# Antibody variants against a MerR family regulator

The site on this MerR family transcriptional regulator posed a mixed chemical problem. Its largely helical surface interleaved acidic side chains with tyrosines and aliphatic patches, so an antibody Fv had to cover nonpolar surface while compensating the polar groups it took out of water. None of these antibodies was made or assayed; all structures and binding effects were computed.

Target sequence: METEFITITDYCINYNIEPTFINLLEESGIITLTIINTEKYISLTQLNELEKYVHFHYDLQINIEGIDAIRHLLQKVSQMQEEIRDLKKQLRLHES

Starting Fv: VH: QVQLQESGPGLVKPSETLSLTCTVSGFTGYGPQDHWVRQAPGKGLEWLGVIDYKLTTNYNTPFTSRLTISVDTSKNQFSLKLSSVTAADTAVYYCARLTPSFRMHWGQGTLVTVSS VL: EIVLTQSPDFQSVTPKEKVTITCRASQSVSAFLHWYQQKPDQSPKLLIKHIFILESGIPSRFSGSGSGTDFTLTINSLEAEDAATYYCQQWRSYPWTFGQGTKLEIK

Co-folded model of the target and the binder:
């Protein structure tokens, strides 16, 4: 898979997104932007995650602080799910 | 949950104005773009134009003199008017809404026939 | 205006085979190239956005690739329900444009 980038300017224009929102996501450590020649870029591999944050903000009216809280909660849920999978794997090995 | 429905006359006489309304039900968030697309029988998709929530419009080049897209936010509707129609304007007309969260919601389409 | 040219216009394919559809843009569309599926008498359905990102609910047998001006839609193991017409579309600049379409039939 080739790595592709979209400028923040093009992304925001095409989807009617405020550039300040994207900048706040970066400043809060929620996303990482690539800077080339003073222009900011998003990699295509980041777009699925970014869509979630755009959805939270524009569709659900959740602010940056709320998005950050939700992100941390989802990380915790993912960690718990992985622990459950590992415990089930250990249980299956014992049963087999 | 989000539904778009085209409405309007299915038959329009040549030289008259084709007028369609798209009614949106369900919540689509803030900042949507409202598009019209058409498809002549047996042909491909043709983008007609867009109006965004700031009421900025963009029309496909062949339609700039004949096409008007407008919004009635109080009714959650957007509309298409295409003047001076000919038989070449016979097509299925689709309305569609694009949200900032990358969701494209399509109407079911309505056939408009231009005939005497 | 950016012209999108698809190839082939029509393809008849045996189930479970791999299908490849190409889309060429007359100028760079960056990553604003998207793929739609349209079944008879239905609205278009977005399959893939930004070259390779599958829309929610789309089976993993669909994939996209390419860059700049040359793009490919691939169906790795064709199923009967995949019989449809496929369109590429660019959102790089107004006017937005579609390819002419590729009709896919099952043998």
């Amino acid at each position: 898979m080739e790595t592709e980038f979209i400028t923040i300017t093009d992304y925001c224009i095409n989807y009617n997104i405020e550039p300040t929102f994207i900048n706040l996501l970066e400043e809060s450590g929620i996303i990482t932007l690539t800077i080339i020649n003073t222009e900011k870029y998003i990699s295509l591999t980041q777009l699925n995650e970014l869509e979630k944050y755009v959805h939270f903000h524009y569709d659900l009216q959740i602010n940056i602080e709320g998005i950050d809280a939700i992100r941390h909660l989802l990380q915790k849920v993912s960690q718990m799910q992985e622990e459950i999978r590992d415990l089930k794997k250990q249980l299956r090995l014992h049963e087999s | 949950q989000v539904q778009l429905q085209e409405s309007g006359p299915g038959l329009v006489k040549p030289s008259e104005t084709l007028s369609l309304t798209c009614t949106v039900s369900g919540f689509t968030g803030y900042g949507p773009q409202d598009h019209w697309v058409r498809q002549a029988p047996g042909k491909g998709l043709e983008w007609l134009g867009v109006i965004d929530y700031k009421l900025t419009t963009n029309y496909n080049t062949p339609f700039t003199s004949r096409l008007t897209i407008s919004v009635d936010t109080s009714k959650n509707q957007f509309s298409l008017k295409l003047s001076s129609v000919t038989a070449a304007d016979t097509a299925v007309y689709y309305c569609a809404r694009l949200t900032p969260s990358f969701r494209m919601h399509w109407g079911q389409g309505t056939l408009v026939t231009v005939s005497s | 205006e950016i012209v999108l040219t698809q190839s082939p216009d029509f393809q008849s394919v045996t189930p479970k085979e791999k299908v490849t559809i190409t889309c060429r843009a007359s100028q760079s569309v960056s990553a604003f190239l998207h793929w739609y599926q349209q079944k008879p008498d239905q609205s278009p359905k977005l399959l893939i956005k930004h070259i390779f990102i599958l829309e929610s609910g789309i089976p993993s047998r669909f994939s996209g690739s390419g860059s700049g001006t040359d793009f490919t839609l691939t169906i790795n193991s064709l199923e009967a329900e995949d019989a449809a017409t496929y369109y590429c579309q660019q959102w790089r600049s107004y006017p937005w444009t579609f390819g002419q379409g590729t009709k896919l039939e099952i043998k």

Numbering is sequential along each chain and follows no antibody scheme. Antibody residues are marked heavy or light, and unmarked residues belong to the target. Each variant was compared with its parent, the best design up to that point.

## The CDR-H1 edge

The first variant changed heavy tyrosine 30 to arginine. The tyrosine lay against Gln61 and hydrogen-bonded to it, while its backbone paired with that of Tyr58. Against the parent, the variant tied on predicted affinity. Arginine kept the backbone bond, rested on Tyr58 and hydrogen-bonded to His57, apparently an even exchange.

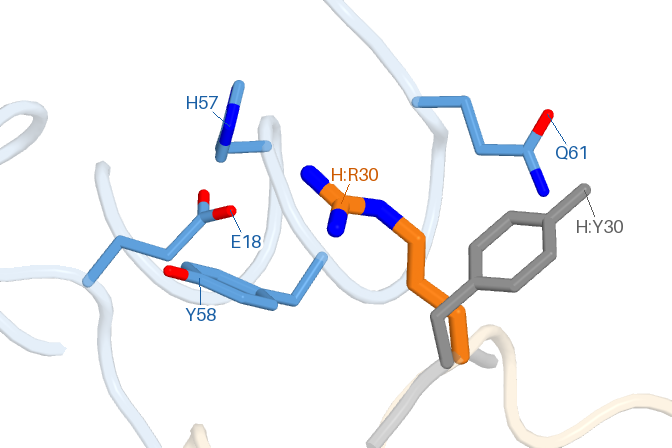
Heavy tyrosine 30 to arginine, with the old side chain gray, the new one orange, and target Glu18, His57, Tyr58 and Gln61 blue. Here and below, any dashes link polar atoms that lie close in one sampled model; some don't hold up in repeat predictions, and the text doesn't count them.

Heavy glycine 29 to arginine replaced a residue that only grazed Tyr58 and Asp59. Predicted binding was equivalent to the parent's. Arginine packed against and hydrogen-bonded to Gln61, but heavy Tyr30 lost its backbone bond to Tyr58, which may have cancelled the benefit.

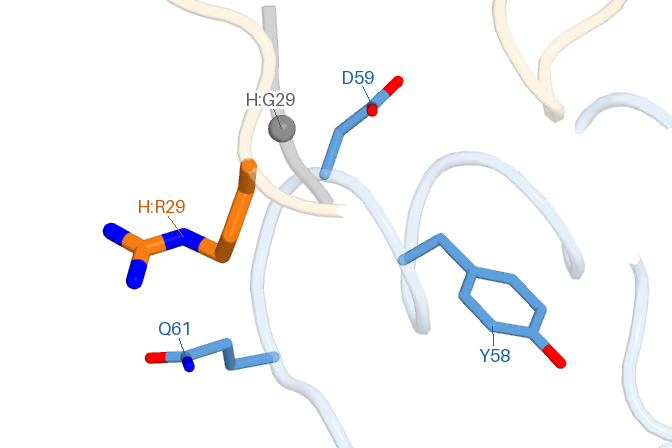
Heavy glycine 29 to arginine, beside Tyr58, Asp59 and Gln61.

Heavy glycine 31 to asparagine added a side chain where there had been only faint contact with Asn16. The model suggested higher affinity than before, and this variant became the parent. Asparagine hydrogen-bonded to Glu18 and the Asn16 backbone and lay against Tyr58. Elsewhere, the heavy Thr28 backbone bonded to Gln61, heavy Tyr30 met His57, and heavy Arg103 bonded to His55. A short, neutral amide probably suited these previously unused polar partners.

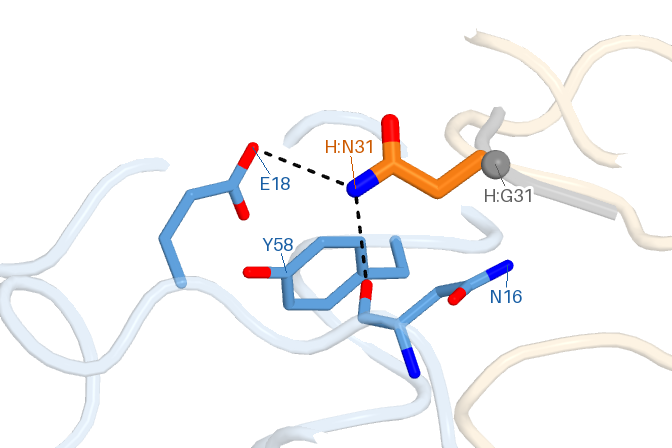
Heavy glycine 31 to asparagine, with Asn16, Glu18 and Tyr58.

## CDR-H3 and CDR-L2 against the target helices

The next variant combined heavy serine 101 to arginine with light phenylalanine 52 to valine. Serine had touched Val54 and His55 and hydrogen-bonded to Asp59; phenylalanine had covered Leu44. The pair was a predicted loss for binding. Arginine bonded to His55 and formed a salt bridge with Asp59, but valine scarcely reached Leu44, and the recently gained contacts of heavy Thr28, Tyr30 and Arg103 disappeared. Either crowding by arginine or poorer packing by valine could have been responsible.

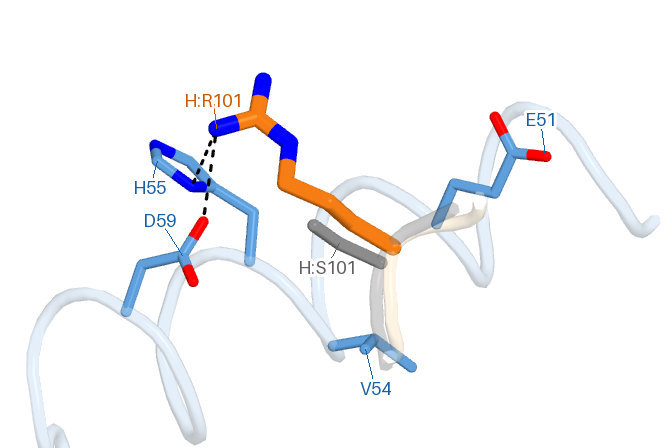
Heavy serine 101 to arginine, among Glu51, Val54, His55 and Asp59.

Heavy arginine 103 to asparagine replaced a side chain that hydrogen-bonded to His55 and paired with Asp59. The substitution was predicted to leave binding unchanged. Asparagine merely brushed Asp59, suggesting that the arginine's contacts had little net value, as often happens when water competes for charged groups.

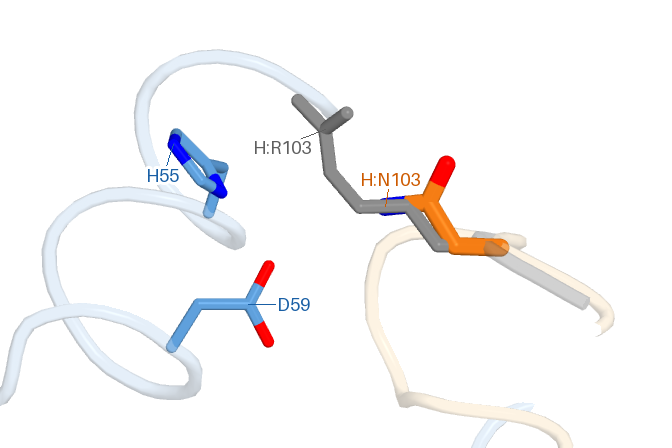
Heavy arginine 103 to asparagine, near His55 and Asp59.

Light histidine 50 to isoleucine came with light phenylalanine 52 to tryptophan. Histidine had contacted Tyr15 and Leu47, hydrogen-bonding to the former, while phenylalanine sat on Leu44. Together they seemed to leave modelled affinity intact. Isoleucine kept the packing without the hydrogen bond, and tryptophan lay on Asn48. Heavy Gln33 lost its bond to the Asn14 backbone, but gains such as a bond from heavy Thr99 to Asp59 may have compensated.

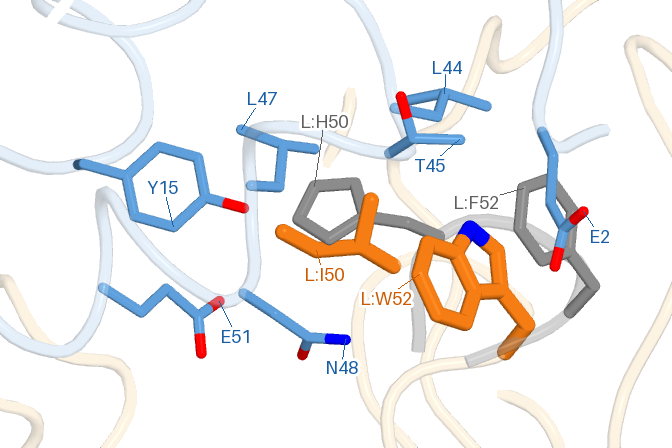
Light histidine 50 to isoleucine and light phenylalanine 52 to tryptophan, with Tyr15, Leu44, Leu47 and Asn48.

## Heavy-chain loops around target Asp59 and Asn16

Heavy threonine 28 to histidine altered a residue that bonded to Gln61 through its backbone. The variant tied with the parent on computed affinity. That bond, which needs no particular side chain, survived, although heavy Tyr30 lost its own hydrogen bond to Gln61.

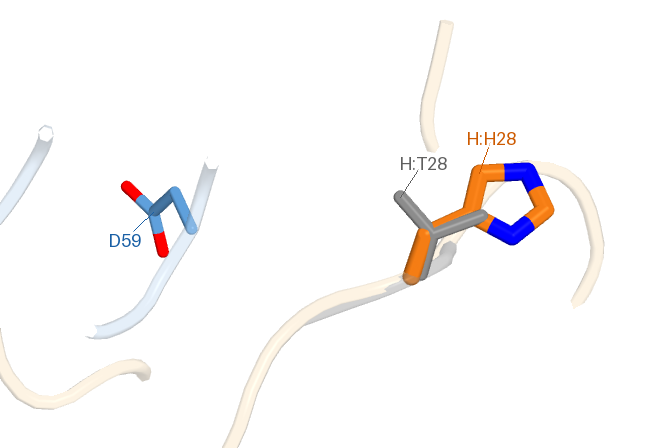
Heavy threonine 28 to histidine, near Asp59.

Heavy threonine 28 to phenylalanine put a nonpolar ring at the same backbone contact. Predicted binding was again equivalent. The same bond persisted and the same heavy Tyr30 bond was lost, so side-chain identity probably mattered little here.

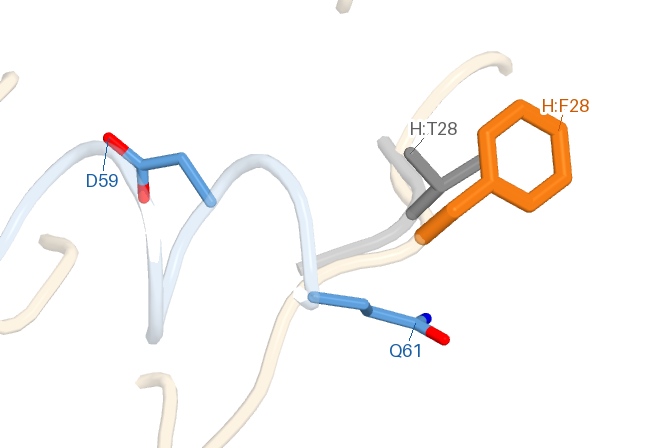
Heavy threonine 28 to phenylalanine, near Asp59 and Gln61.

Heavy glycine 29 to glutamate returned to the position skimming Tyr58 and Asp59. The model put affinity lower than before. Glutamate pressed against Asp59, and heavy Tyr30 lost its His57 packing and Gln61 hydrogen bond. Since the larger arginine had been tolerated in the earlier parent, repulsion between carboxylates was a likelier cause than bulk.

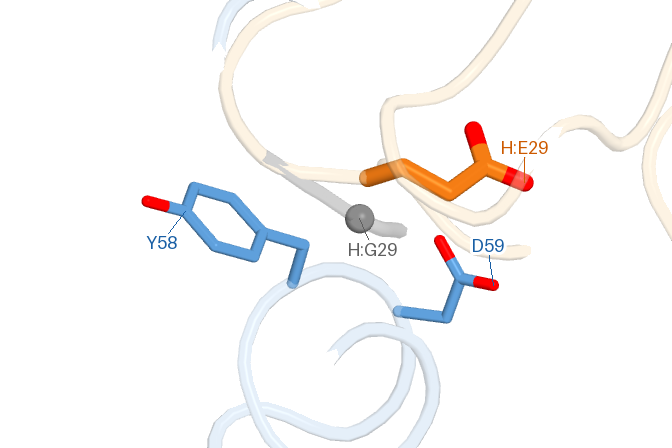
Heavy glycine 29 to glutamate, beside Tyr58 and Asp59.

Heavy proline 100 to leucine replaced a ring nestled against Ile17 and Tyr58. This was a large predicted loss for binding. The complex could not be modelled reliably, leaving no new contacts to interpret. Proline may have supplied both a compact fit and a backbone restraint that shaped CDR-H3.

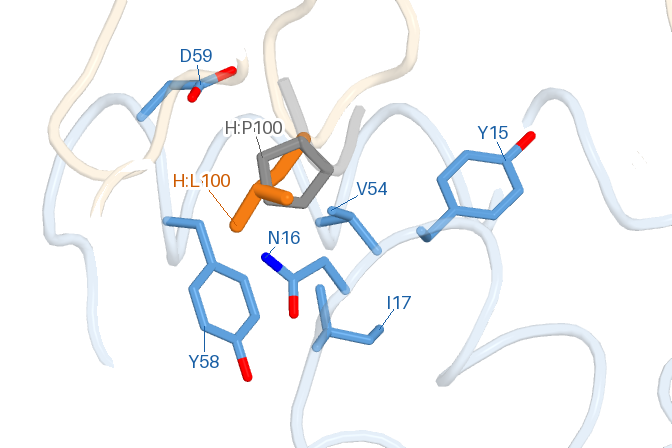
Heavy proline 100 to leucine, with Tyr15, Ile17, Val54 and Tyr58.

Heavy aspartate 52 to leucine changed a CDR-H2 residue in marginal contact with Asn16. It was predicted to weaken binding. Leucine found no lasting partner, heavy Gln33 lost its packing on Asn16, and light Phe32 came off Tyr15, although heavy Asn31 gained a backbone bond to Asn16. The effect was probably indirect, through the arrangement of neighboring loops.

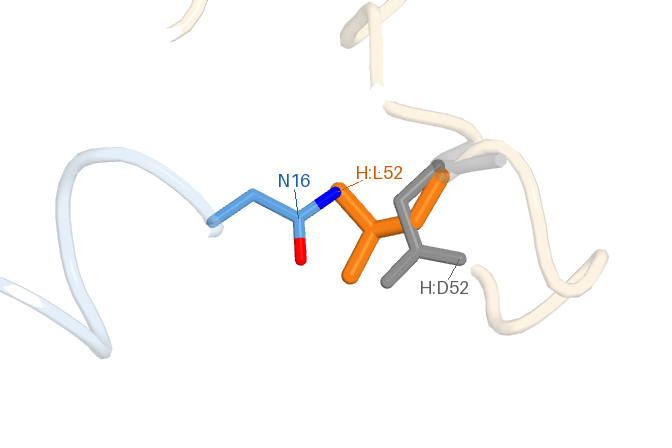
Heavy aspartate 52 to leucine, near Asn16.

Heavy arginine 103 to lysine kept the charge of the residue engaging His55 and Asp59. It seemed to leave predicted affinity intact. Lysine hardly reached Asp59, supporting the inference from asparagine that these contacts were dispensable.

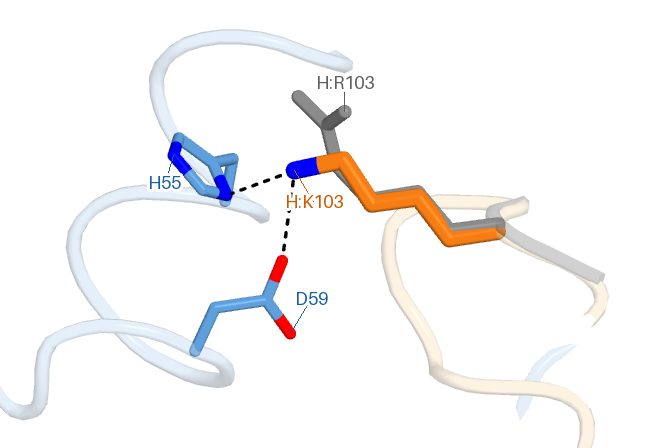
Heavy arginine 103 to lysine, with His55 and Asp59.

## The light-chain flank

Light lysine 49 to asparagine changed a framework residue that formed a salt bridge with Glu51. Against the parent, the variant lost heavily on predicted affinity. Asparagine made no consistent contact, and the antibody shifted on the target: heavy Tyr30 gave up its His57 packing and Tyr58 backbone bond for contacts with Glu51 and His55. The salt bridge had probably helped fix the orientation of the whole Fv.

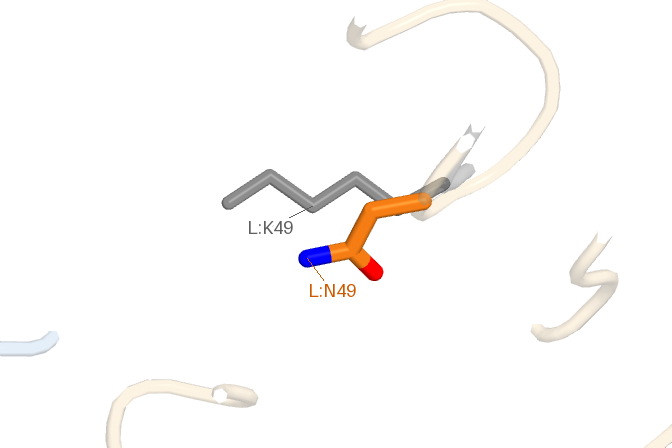
Light lysine 49 to asparagine, with the parent laid onto the variant's pose.

Light serine 30 to arginine lengthened a CDR-L1 residue that just reached Phe5. Computed binding was equivalent to the parent's. Arginine paired with Asp10, while light Phe32 lost contact with Tyr15. Asp10 already had light Arg92 as a partner in the starting design, so another cation may have added little.

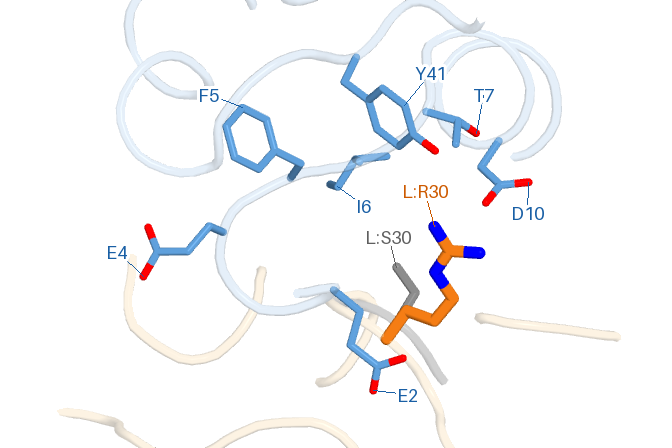
Light serine 30 to arginine, with Phe5, Ile6 and Asp10.

## The interface edges and target Tyr15

Heavy asparagine 31 to glutamate was paired with light phenylalanine 52 to leucine. Asparagine had engaged Asn16, Glu18 and Tyr58, and phenylalanine Leu44. The model suggested far lower affinity and gave no dependable bound arrangement. A carboxylate beside Glu18 was a plausible cause, but neither substitution was examined alone.

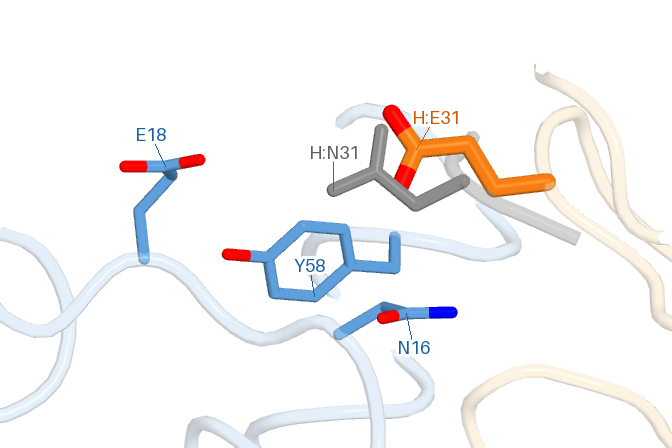
Heavy asparagine 31 to glutamate, with Asn16, Glu18 and Tyr58.

Heavy tyrosine 30 to arginine was paired with light phenylalanine 52 to arginine. Tyrosine had contacted His57, Tyr58 and Gln61, and phenylalanine Leu44. The combination was a predicted gain for binding and became the parent. Heavy Arg30 hydrogen-bonded to His57 and Gln61 and kept the Tyr58 backbone bond. Light Arg52 still lay on Leu44 while forming a salt bridge with Glu4, a dual role suited to its aliphatic stem and charged tip. The earlier tie for heavy Arg30 pointed toward light Arg52, but that comparison predated heavy Asn31, so the credit could not be assigned.

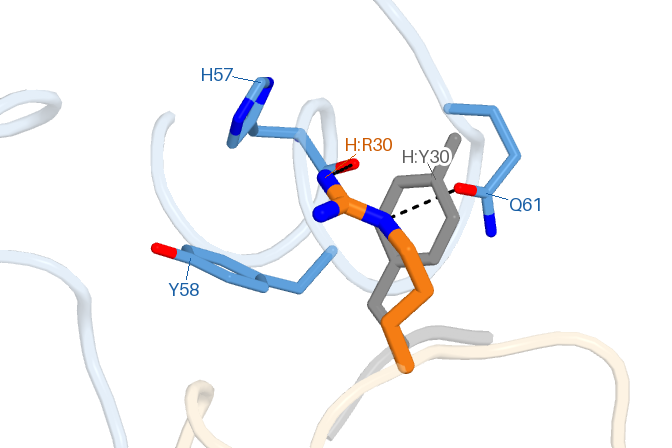
Heavy tyrosine 30 to arginine, against His57, Tyr58 and Gln61.

Heavy phenylalanine 102 to alanine removed a CDR-H3 ring that rested on Tyr15. It was predicted to strengthen binding and was kept. Alanine touched Tyr15 and Glu51, heavy Leu98 reached Tyr15, the light Trp91 backbone bonded to Asn14, and light Arg52 bonded to the Thr3 backbone. Heavy Arg103 lost its Asp59 salt bridge, and light Ile53 left Leu47. The smaller residue may have let the surrounding loops settle closer.

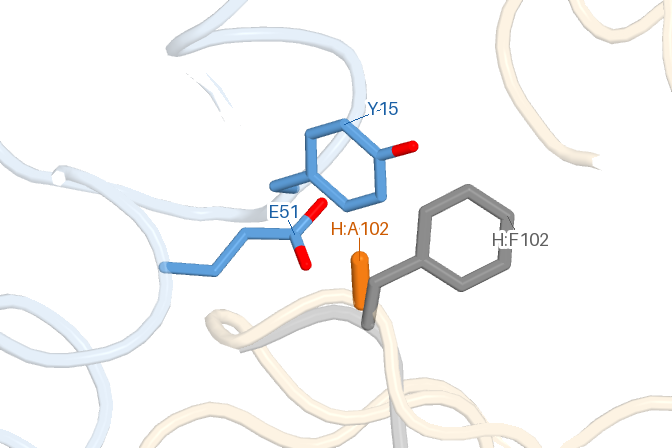
Heavy phenylalanine 102 to alanine, beside Tyr15 and Glu51.

## The whole interface

The best design carried heavy Arg30, heavy Asn31, heavy Ala102 and light Arg52. It ranked far above the start in predicted binding, with a confidently modelled interface.

Final Fv: VH: QVQLQESGPGLVKPSETLSLTCTVSGFTGRNPQDHWVRQAPGKGLEWLGVIDYKLTTNYNTPFTSRLTISVDTSKNQFSLKLSSVTAADTAVYYCARLTPSARMHWGQGTLVTVSS VL: EIVLTQSPDFQSVTPKEKVTITCRASQSVSAFLHWYQQKPDQSPKLLIKHIRILESGIPSRFSGSGSGTDFTLTINSLEAEDAATYYCQQWRSYPWTFGQGTKLEIK

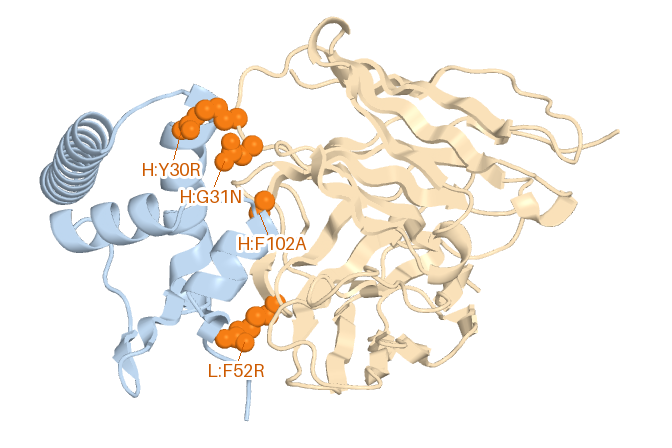
The final complex, with the target pale blue, the antibody pale orange, and side chains differing from the start as orange spheres.

The predictions favored keeping light Lys49 opposite Glu51 and heavy Pro100 against Tyr58, along with heavy Asp52 in an apparently supporting role. They preferred a neutral amide at heavy 31, near Asn16 and Tyr58, and a small side chain at heavy 102, against Tyr15. Arginines at heavy 30 and light 52 were favored as a pair, reaching His57 and the acidic Glu2 and Glu4, respectively. Heavy 28 and heavy 103 tolerated the replacements tried.

A new salt bridge alone did not ensure better predicted binding. The results argued against an acid at heavy 29, beside Asp59. Less certainly, because each came with a smaller side chain at light 52, they also argued against an acid at heavy 31 and a bulky replacement for heavy Ser101.